# A minibinder against a DUF4830 domain-containing protein

The starting design was a 64-residue, three-helix minibinder that lay against a DUF4830 domain-containing protein from Planctomycetia, mainly through its first helix. The structures and binding outcomes described here were all predicted by computation, and none was measured.

Target sequence: MPLVALAGCGESVNNDEAIARVNSVNIQRLANLYFTYQTKNEWRGPADEAEFKGFIRSYNPQKLTRIGVDPQAIDALFTSERDGQPFKIRYSVRGSAMGSSEPVVFESVGVDGKRQIGLLNMTQTEVDAAEYDSLWASGTPSTNPPRGY

Starting binder: MSDDDDLDKDDLFMEFAVMVNLYQTGYYSSRATLRVIKRLARKILRKFDVPDENRRYLLKYINL

Here is the predicted structure of the unmutated complex.
């Protein structure tokens, strides 16, 4: 059967499948790369988009491919598949905590009045306009239940 | 992909985060998943110097 019910399969874990699931959309790929930048730059986030793109363009192309990023199309990574618009990114976010719910990647328009927010722990949440503005301004971790992908 | 003995720092950190994501959101909730998380966390702590917050986070999973 081509459709495999995969969740909760006891003793077998496929790491490549797990990586592909979590890195299946640009918002989560960017959160992944943001955290990777932090681990290599004294836990500071990139200062701006040019710096972030420069980091990604110089990053190991095999590792980019592993998370679904075309090394020849880095600009496309910065566009939401859902609304076709560039993401807004909170630059210079300092991270020192794995598992952080710090919101860093924000859909600009979203779908049906709801916008997705990518968190440093590579999860995402979907919020209304009031929550969006609060998270963008304060960087307070979301209280909404996150999605894995 | 090869086992975690071949993983560098970026790969170890990414794989740990991926597996924790799937564990915490309920997509993978098995004991096998938790064993993988613990193995990756121990490897990170053994091989790399990490901030105290990250060490505590890794130890939390090791001790589950």
């Amino acid at each position: 059967m081509p459709l495999v019910a995969l969740a909760g399969c006891g003793e077998s874990v496929n790491n490549d499948e797990a990586i592909a699931r979590v890195n299946s959309v640009n918002i989560q790929r960017l959160a992944n790369l943001y955290f990777t930048y932090q681990t290599k730059n004294e836990w500071r986030g990139p200062a701006d988009e040019a710096e972030f793109k420069g980091f990604i363009r110089s990053y190991n192309p095999q590792k980019l491919t592993r998370i679904g990023v075309d090394p020849q199309a880095i600009d496309a990574l910065f566009t939401s598949e859902r609304d076709g618009q560039p993401f807004k990114i909170r630059y210079s976010v300092r991270g020192s905590a794995m598992g952080s719910s710090e919101p860093v990647v924000f859909e600009s328009v979203g779908v049906d009045g709801k916008r997705q927010i990518g968190l440093l722990n590579m999860t995402q949440t979907e919020v209304d306009a009031a929550e969006y503005d609060s998270l963008w301004a304060s960087g307070t971790p979301s209280t909404n239940p996150p999605r894995g992908y | 992909m090869s086992d975690d003995d071949d993983l560098d720092k970026d790969d170890l950190f990414m794989e740990f985060a991926v597996m924790v994501n799937l564990y915490q959101t309920g997509y993978y909730s098995s004991r096998a998943t938790l064993r993988v998380i613990k193995r990756l966390a121990r490897k990170i702590l053994r091989k790399f110097d990490v901030p105290d917050e990250n060490r505590r986070y890794l130890l939390k999973y090791i001790n589950l």

Near the start of helix 1, binder D8, D10 and D11 paired with the target's K40, K63 and R66. Further along, binder M14, V18 and L22 covered a nonpolar patch formed by target A18, I19 and V22. The following loop reached target V13 and R21, while helix 3 rested against target S96 to G99. Each variant was compared with the template, the best design up to that point.

## Helix 3 and the two ends of helix 1

The first mutation, E53A, replaced a helix 3 glutamate that hydrogen-bonded to target S96 and lay against A97. It was predicted to leave the interaction with the target alone, so the template stayed. Alanine still touched A97, and the lost hydrogen bond apparently mattered little.

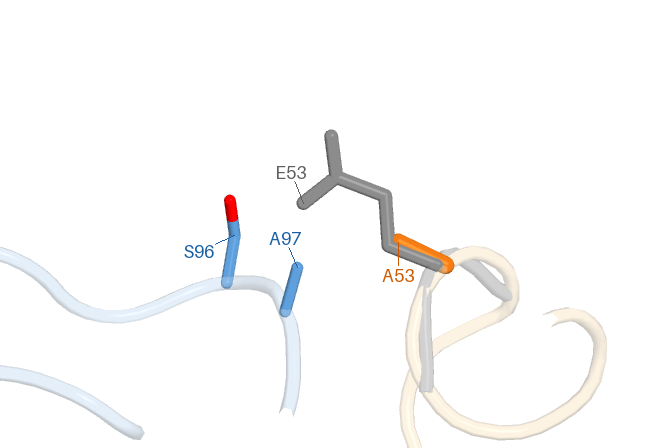
E53A beside target S96 and A97, with the old side chain in gray, the new one in orange and target residues in blue. In every panel, a dashed line is a polar contact in that particular model; the text counts only contacts that most of the models share.

In helix 1, binder L22 touched target A18, V22 and Y149. Following L22K, the complex showed essentially unchanged predicted binding, and leucine was retained. Lysine kept the A18 contact and hydrogen-bonded to the backbone of Y149, which may have offset bringing a positive charge close to target R21.

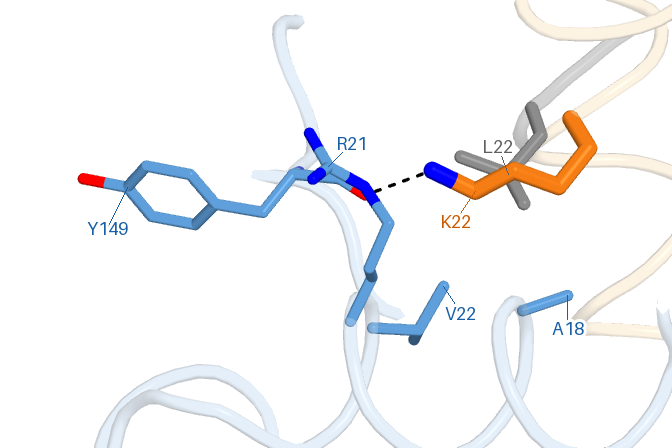
L22K with target A18, R21, V22 and Y149.

D11E lengthened an acid that formed salt bridges with target K63 and R66. The variant was modelled to bind about as strongly as the template and was set aside. Glutamate kept the R66 bridge, while binder D10 picked up one with K63, so both positive charges still had partners.

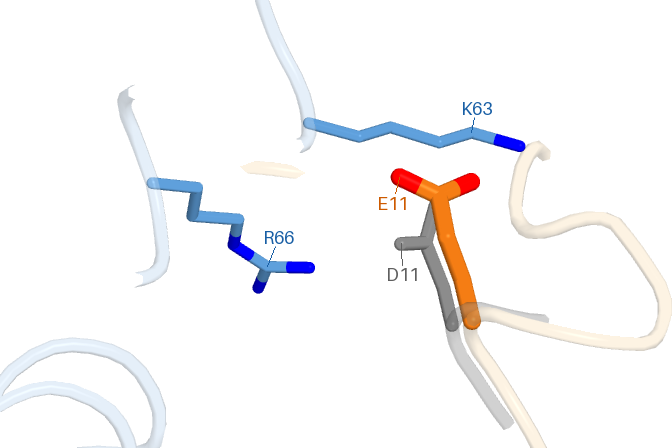
D11E with target K63 and R66.

## The end of helix 1 and the loop beyond

T25E changed a threonine that rested against target G148. The predicted hold on the target became tighter, and this variant became the template. Glutamate formed a salt bridge with target R21, a plausible source of the gain. Neighbouring contacts shifted too: binder L22 met R21, binder Y27 hydrogen-bonded to target E17, and binder N21 left G148.

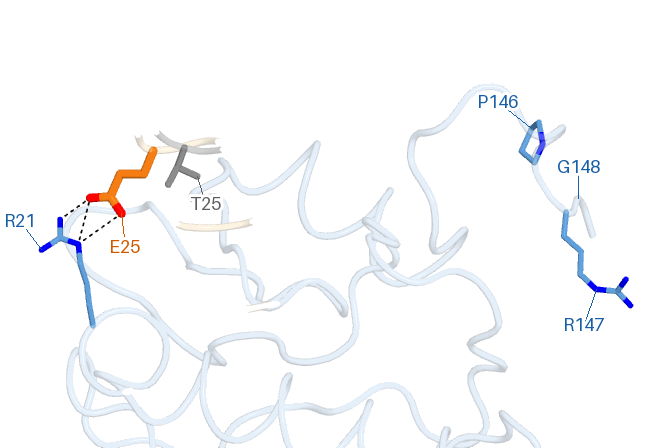
T25E with target R21, P146, R147 and G148.

Y27V replaced that loop tyrosine, which now lay against target E17 and R21 as well as hydrogen-bonding to E17. Its predicted affinity trailed the template's, so tyrosine stayed. Valine touched target L3 and R21 but had no hydroxyl to offer E17, and binder E25 lost its salt bridge. The aromatic ring may have helped organize this polar cluster.

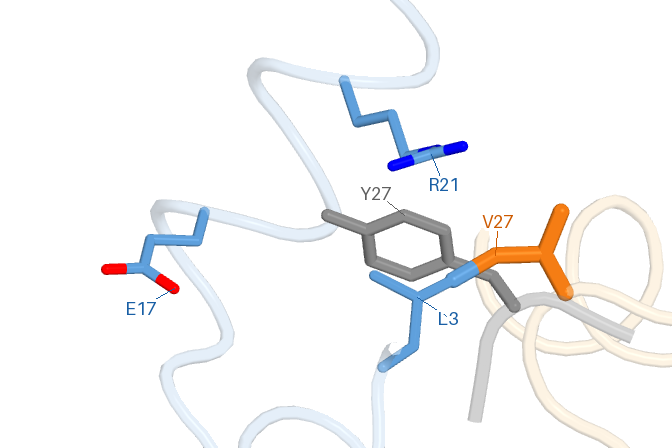
Y27V with target L3, E17 and R21.

## Helix 2 and the first turns of helix 1

R35S removed a helix 2 arginine that had no lasting contact with the target. In the prediction it made no real difference to the interaction, and it was not kept. Serine made no steady contact either, as suited a position outside the interface.

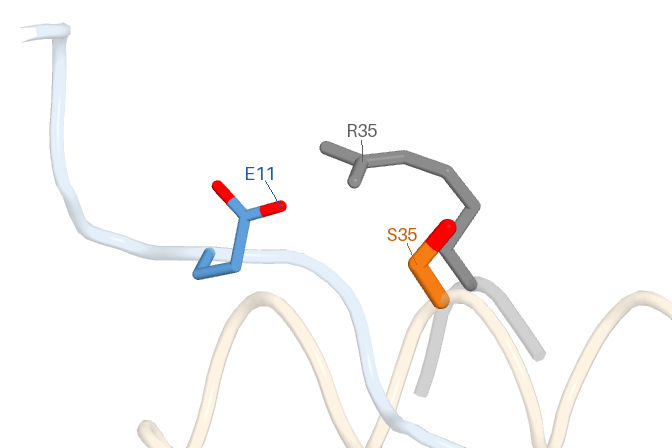
R35S with target E11.

Binder F13, in helix 1, sat against target F35 and T39. After F13I, computed binding was about the same, and the template stood. Isoleucine kept only F35, suggesting that a smaller hydrophobic side chain could serve here.

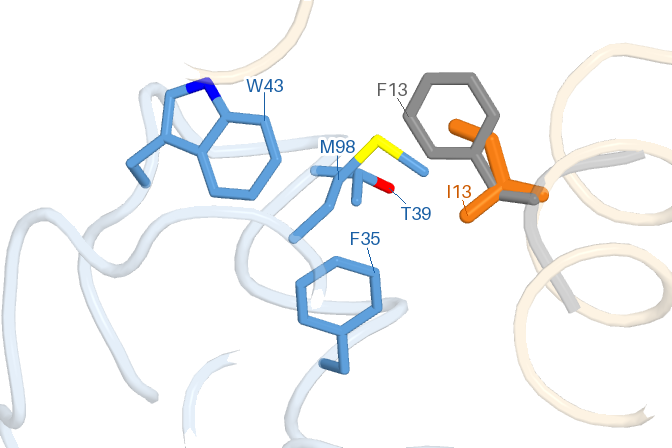
F13I with target F35, T39, W43 and M98.

D8E extended an aspartate that formed a salt bridge with target K63. This variant was predicted to bind more strongly and became the template, carrying T25E with it. Yet glutamate made no steady contact of its own. Instead, binder L7 settled against target Y59, N60 and K63. The benefit was probably indirect, perhaps because glutamate favors a helix more than aspartate does and helped position its neighbour.

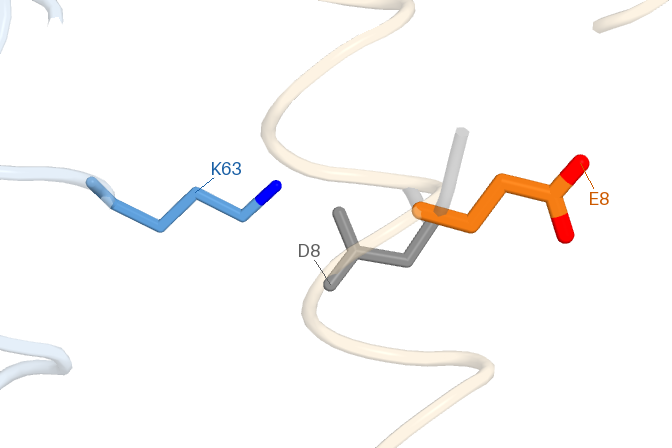
D8E with target K63.

L7M altered that leucine next to target Y59, N60 and K63. The modelled grip loosened, and leucine was kept. Methionine touched only K63, with a hydrogen bond from its backbone to the same residue. Branched leucine seemed to fit this surface better than a flexible, unbranched chain.

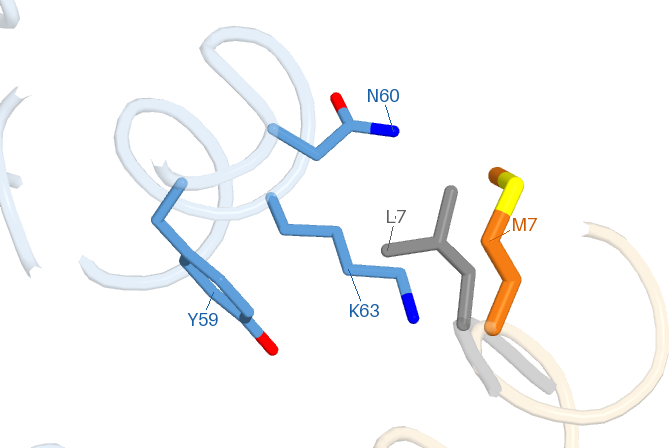
L7M with target Y59, N60 and K63.

D10Y put an aromatic ring in place of an acid that paired with target K40 and hydrogen-bonded to Y59. Predicted affinity fell far below the template's, and the mutation was dropped. Tyrosine hydrogen-bonded to target N32 and T36 and lay against T36 and Y59, but the salt bridge vanished and binder L7 lost Y59 and N60. Removing the charge and adding bulk probably both contributed.

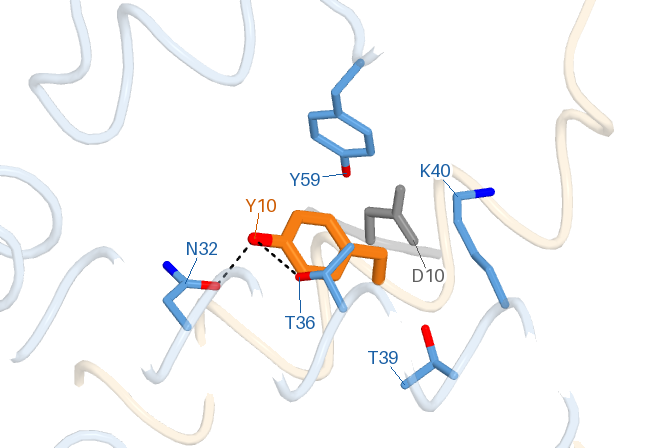
D10Y with target N32, T36, T39, K40 and Y59.

D11E was then tried on the current template, where the aspartate still bridged target K63 and R66. It was predicted to leave the interaction much as it was, so aspartate remained. Glutamate held both bridges, suggesting that charge mattered more here than length.

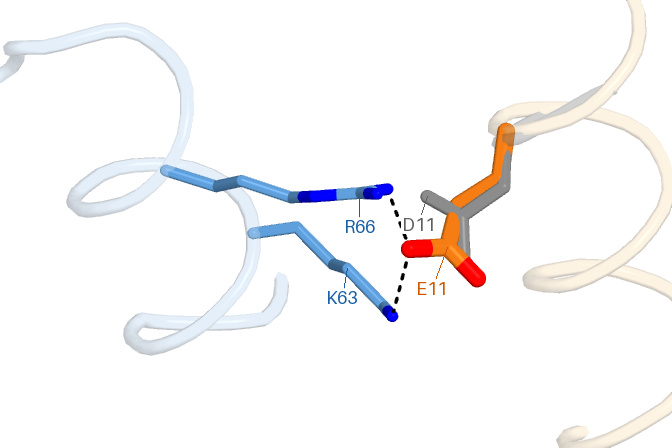
D11E with target K63 and R66.

## The loop and the surrounding helices

In the loop, binder Y28 lay against target V13 and hydrogen-bonded to E17 and the backbone of N14. Following Y28E, the complex showed impaired predicted binding, and the template was retained. Glutamate only grazed target L6, and binder Y27 also lost E17. An acid was probably a poor match for nonpolar V13 and negatively charged E17.

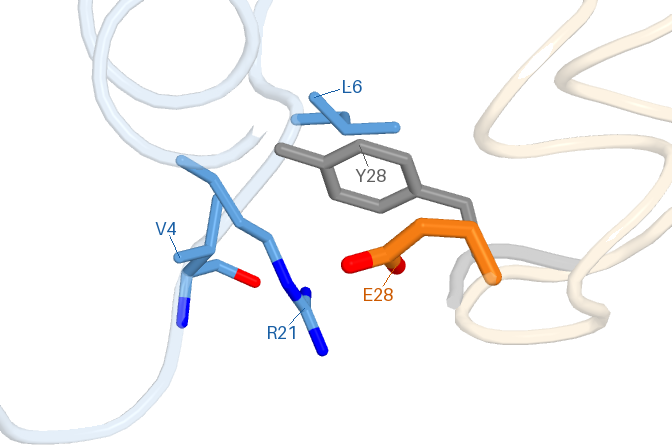
Y28E with target V4, L6 and R21, the old binder overlaid on the new pose.

Q24H replaced a helix 1 glutamine that had no steady partner on the target. The variant was expected to bind about as well as the template and was not adopted. Histidine reached target Y149, and binder K60 hydrogen-bonded to that residue's backbone, but these contacts at the target's terminus apparently added little.

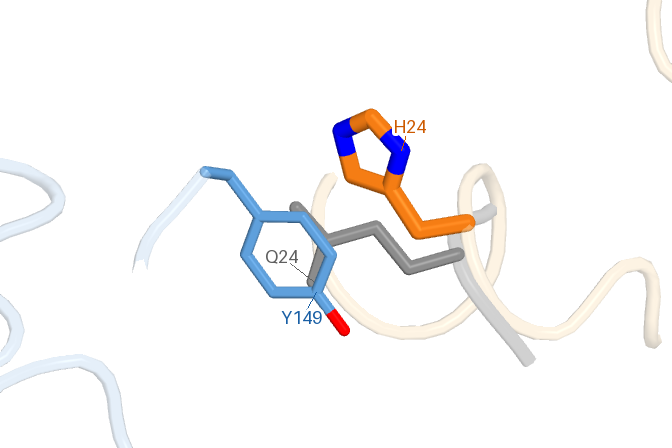
Q24H with target Y149.

R55K exchanged one basic residue for another at a helix 3 position with no stable target contact. The computed hold was neither tighter nor looser, and arginine stayed. Lysine likewise found no partner.

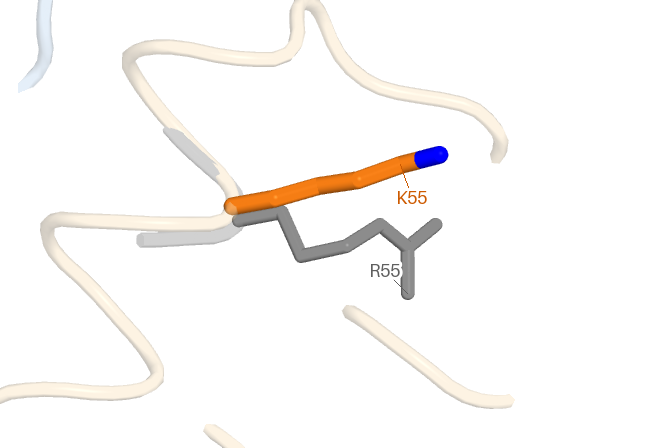
R55K, with no target residue close enough to draw.

K43Q neutralized a helix 2 lysine that also lacked a steady target contact. Predicted affinity roughly equalled the template's, and the mutation was left out. Glutamine stayed clear of the target too, so this charge seemed unimportant to the interface.

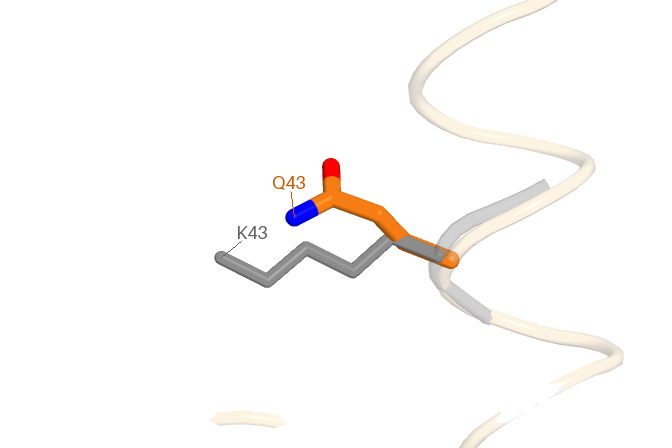
K43Q, with no target residue near enough to show.

M19Q put a polar amide in place of a helix 1 methionine that rested on target V13. It was predicted to weaken the interaction, so methionine was kept. Glutamine left V13 and merely brushed target N15 and A18, while binder Y27 lost E17 and binder L7 lost Y59. Nonpolar cover for V13 may have helped seat the whole helix.

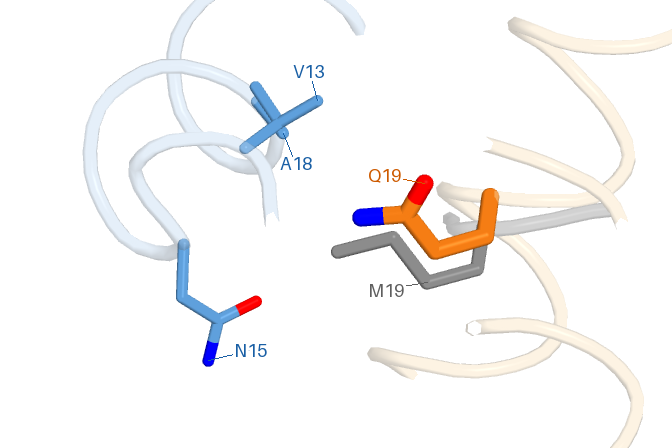
M19Q with target V13, N15 and A18.

## The whole interface

The best design carried D8E+T25E. It was predicted to bind better than the starting design, and its interface was modelled with confidence.

Final binder: MSDDDDLEKDDLFMEFAVMVNLYQEGYYSSRATLRVIKRLARKILRKFDVPDENRRYLLKYINL

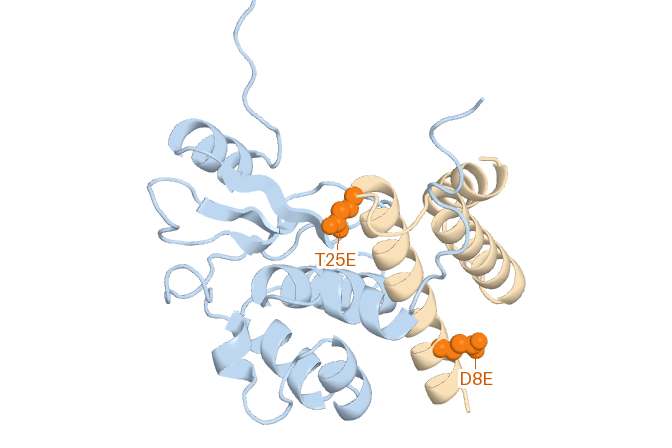
The final complex, with the target in pale blue, the binder in pale orange and the side chains that differ from the start as orange spheres.

The predictions favored acids facing the target's positive charges: binder D10 at K40, either aspartate or glutamate at binder position 11 for K63 and R66, and binder E25 at R21. They also preferred glutamate at binder position 8, apparently for an indirect reason, and leucine at position 7 against target Y59.

Around target V13 and E17, they favored methionine at binder position 19 and tyrosines at 27 and 28, which combined broad contact surfaces with hydrogen bonding. Binder M14 and V18 covered the central nonpolar patch, and binder F16, Y57 and L58 gathered around target M98, although these five were never varied. Binder positions 13, 22, 24, 35, 43, 53 and 55 tolerated the substitutions tried.

Above all, the predictions argued against trading binder D10 for a bulky neutral residue. They also disfavored methionine at binder position 7, a polar side chain at 19, a small nonpolar one at 27 and an acid at 28.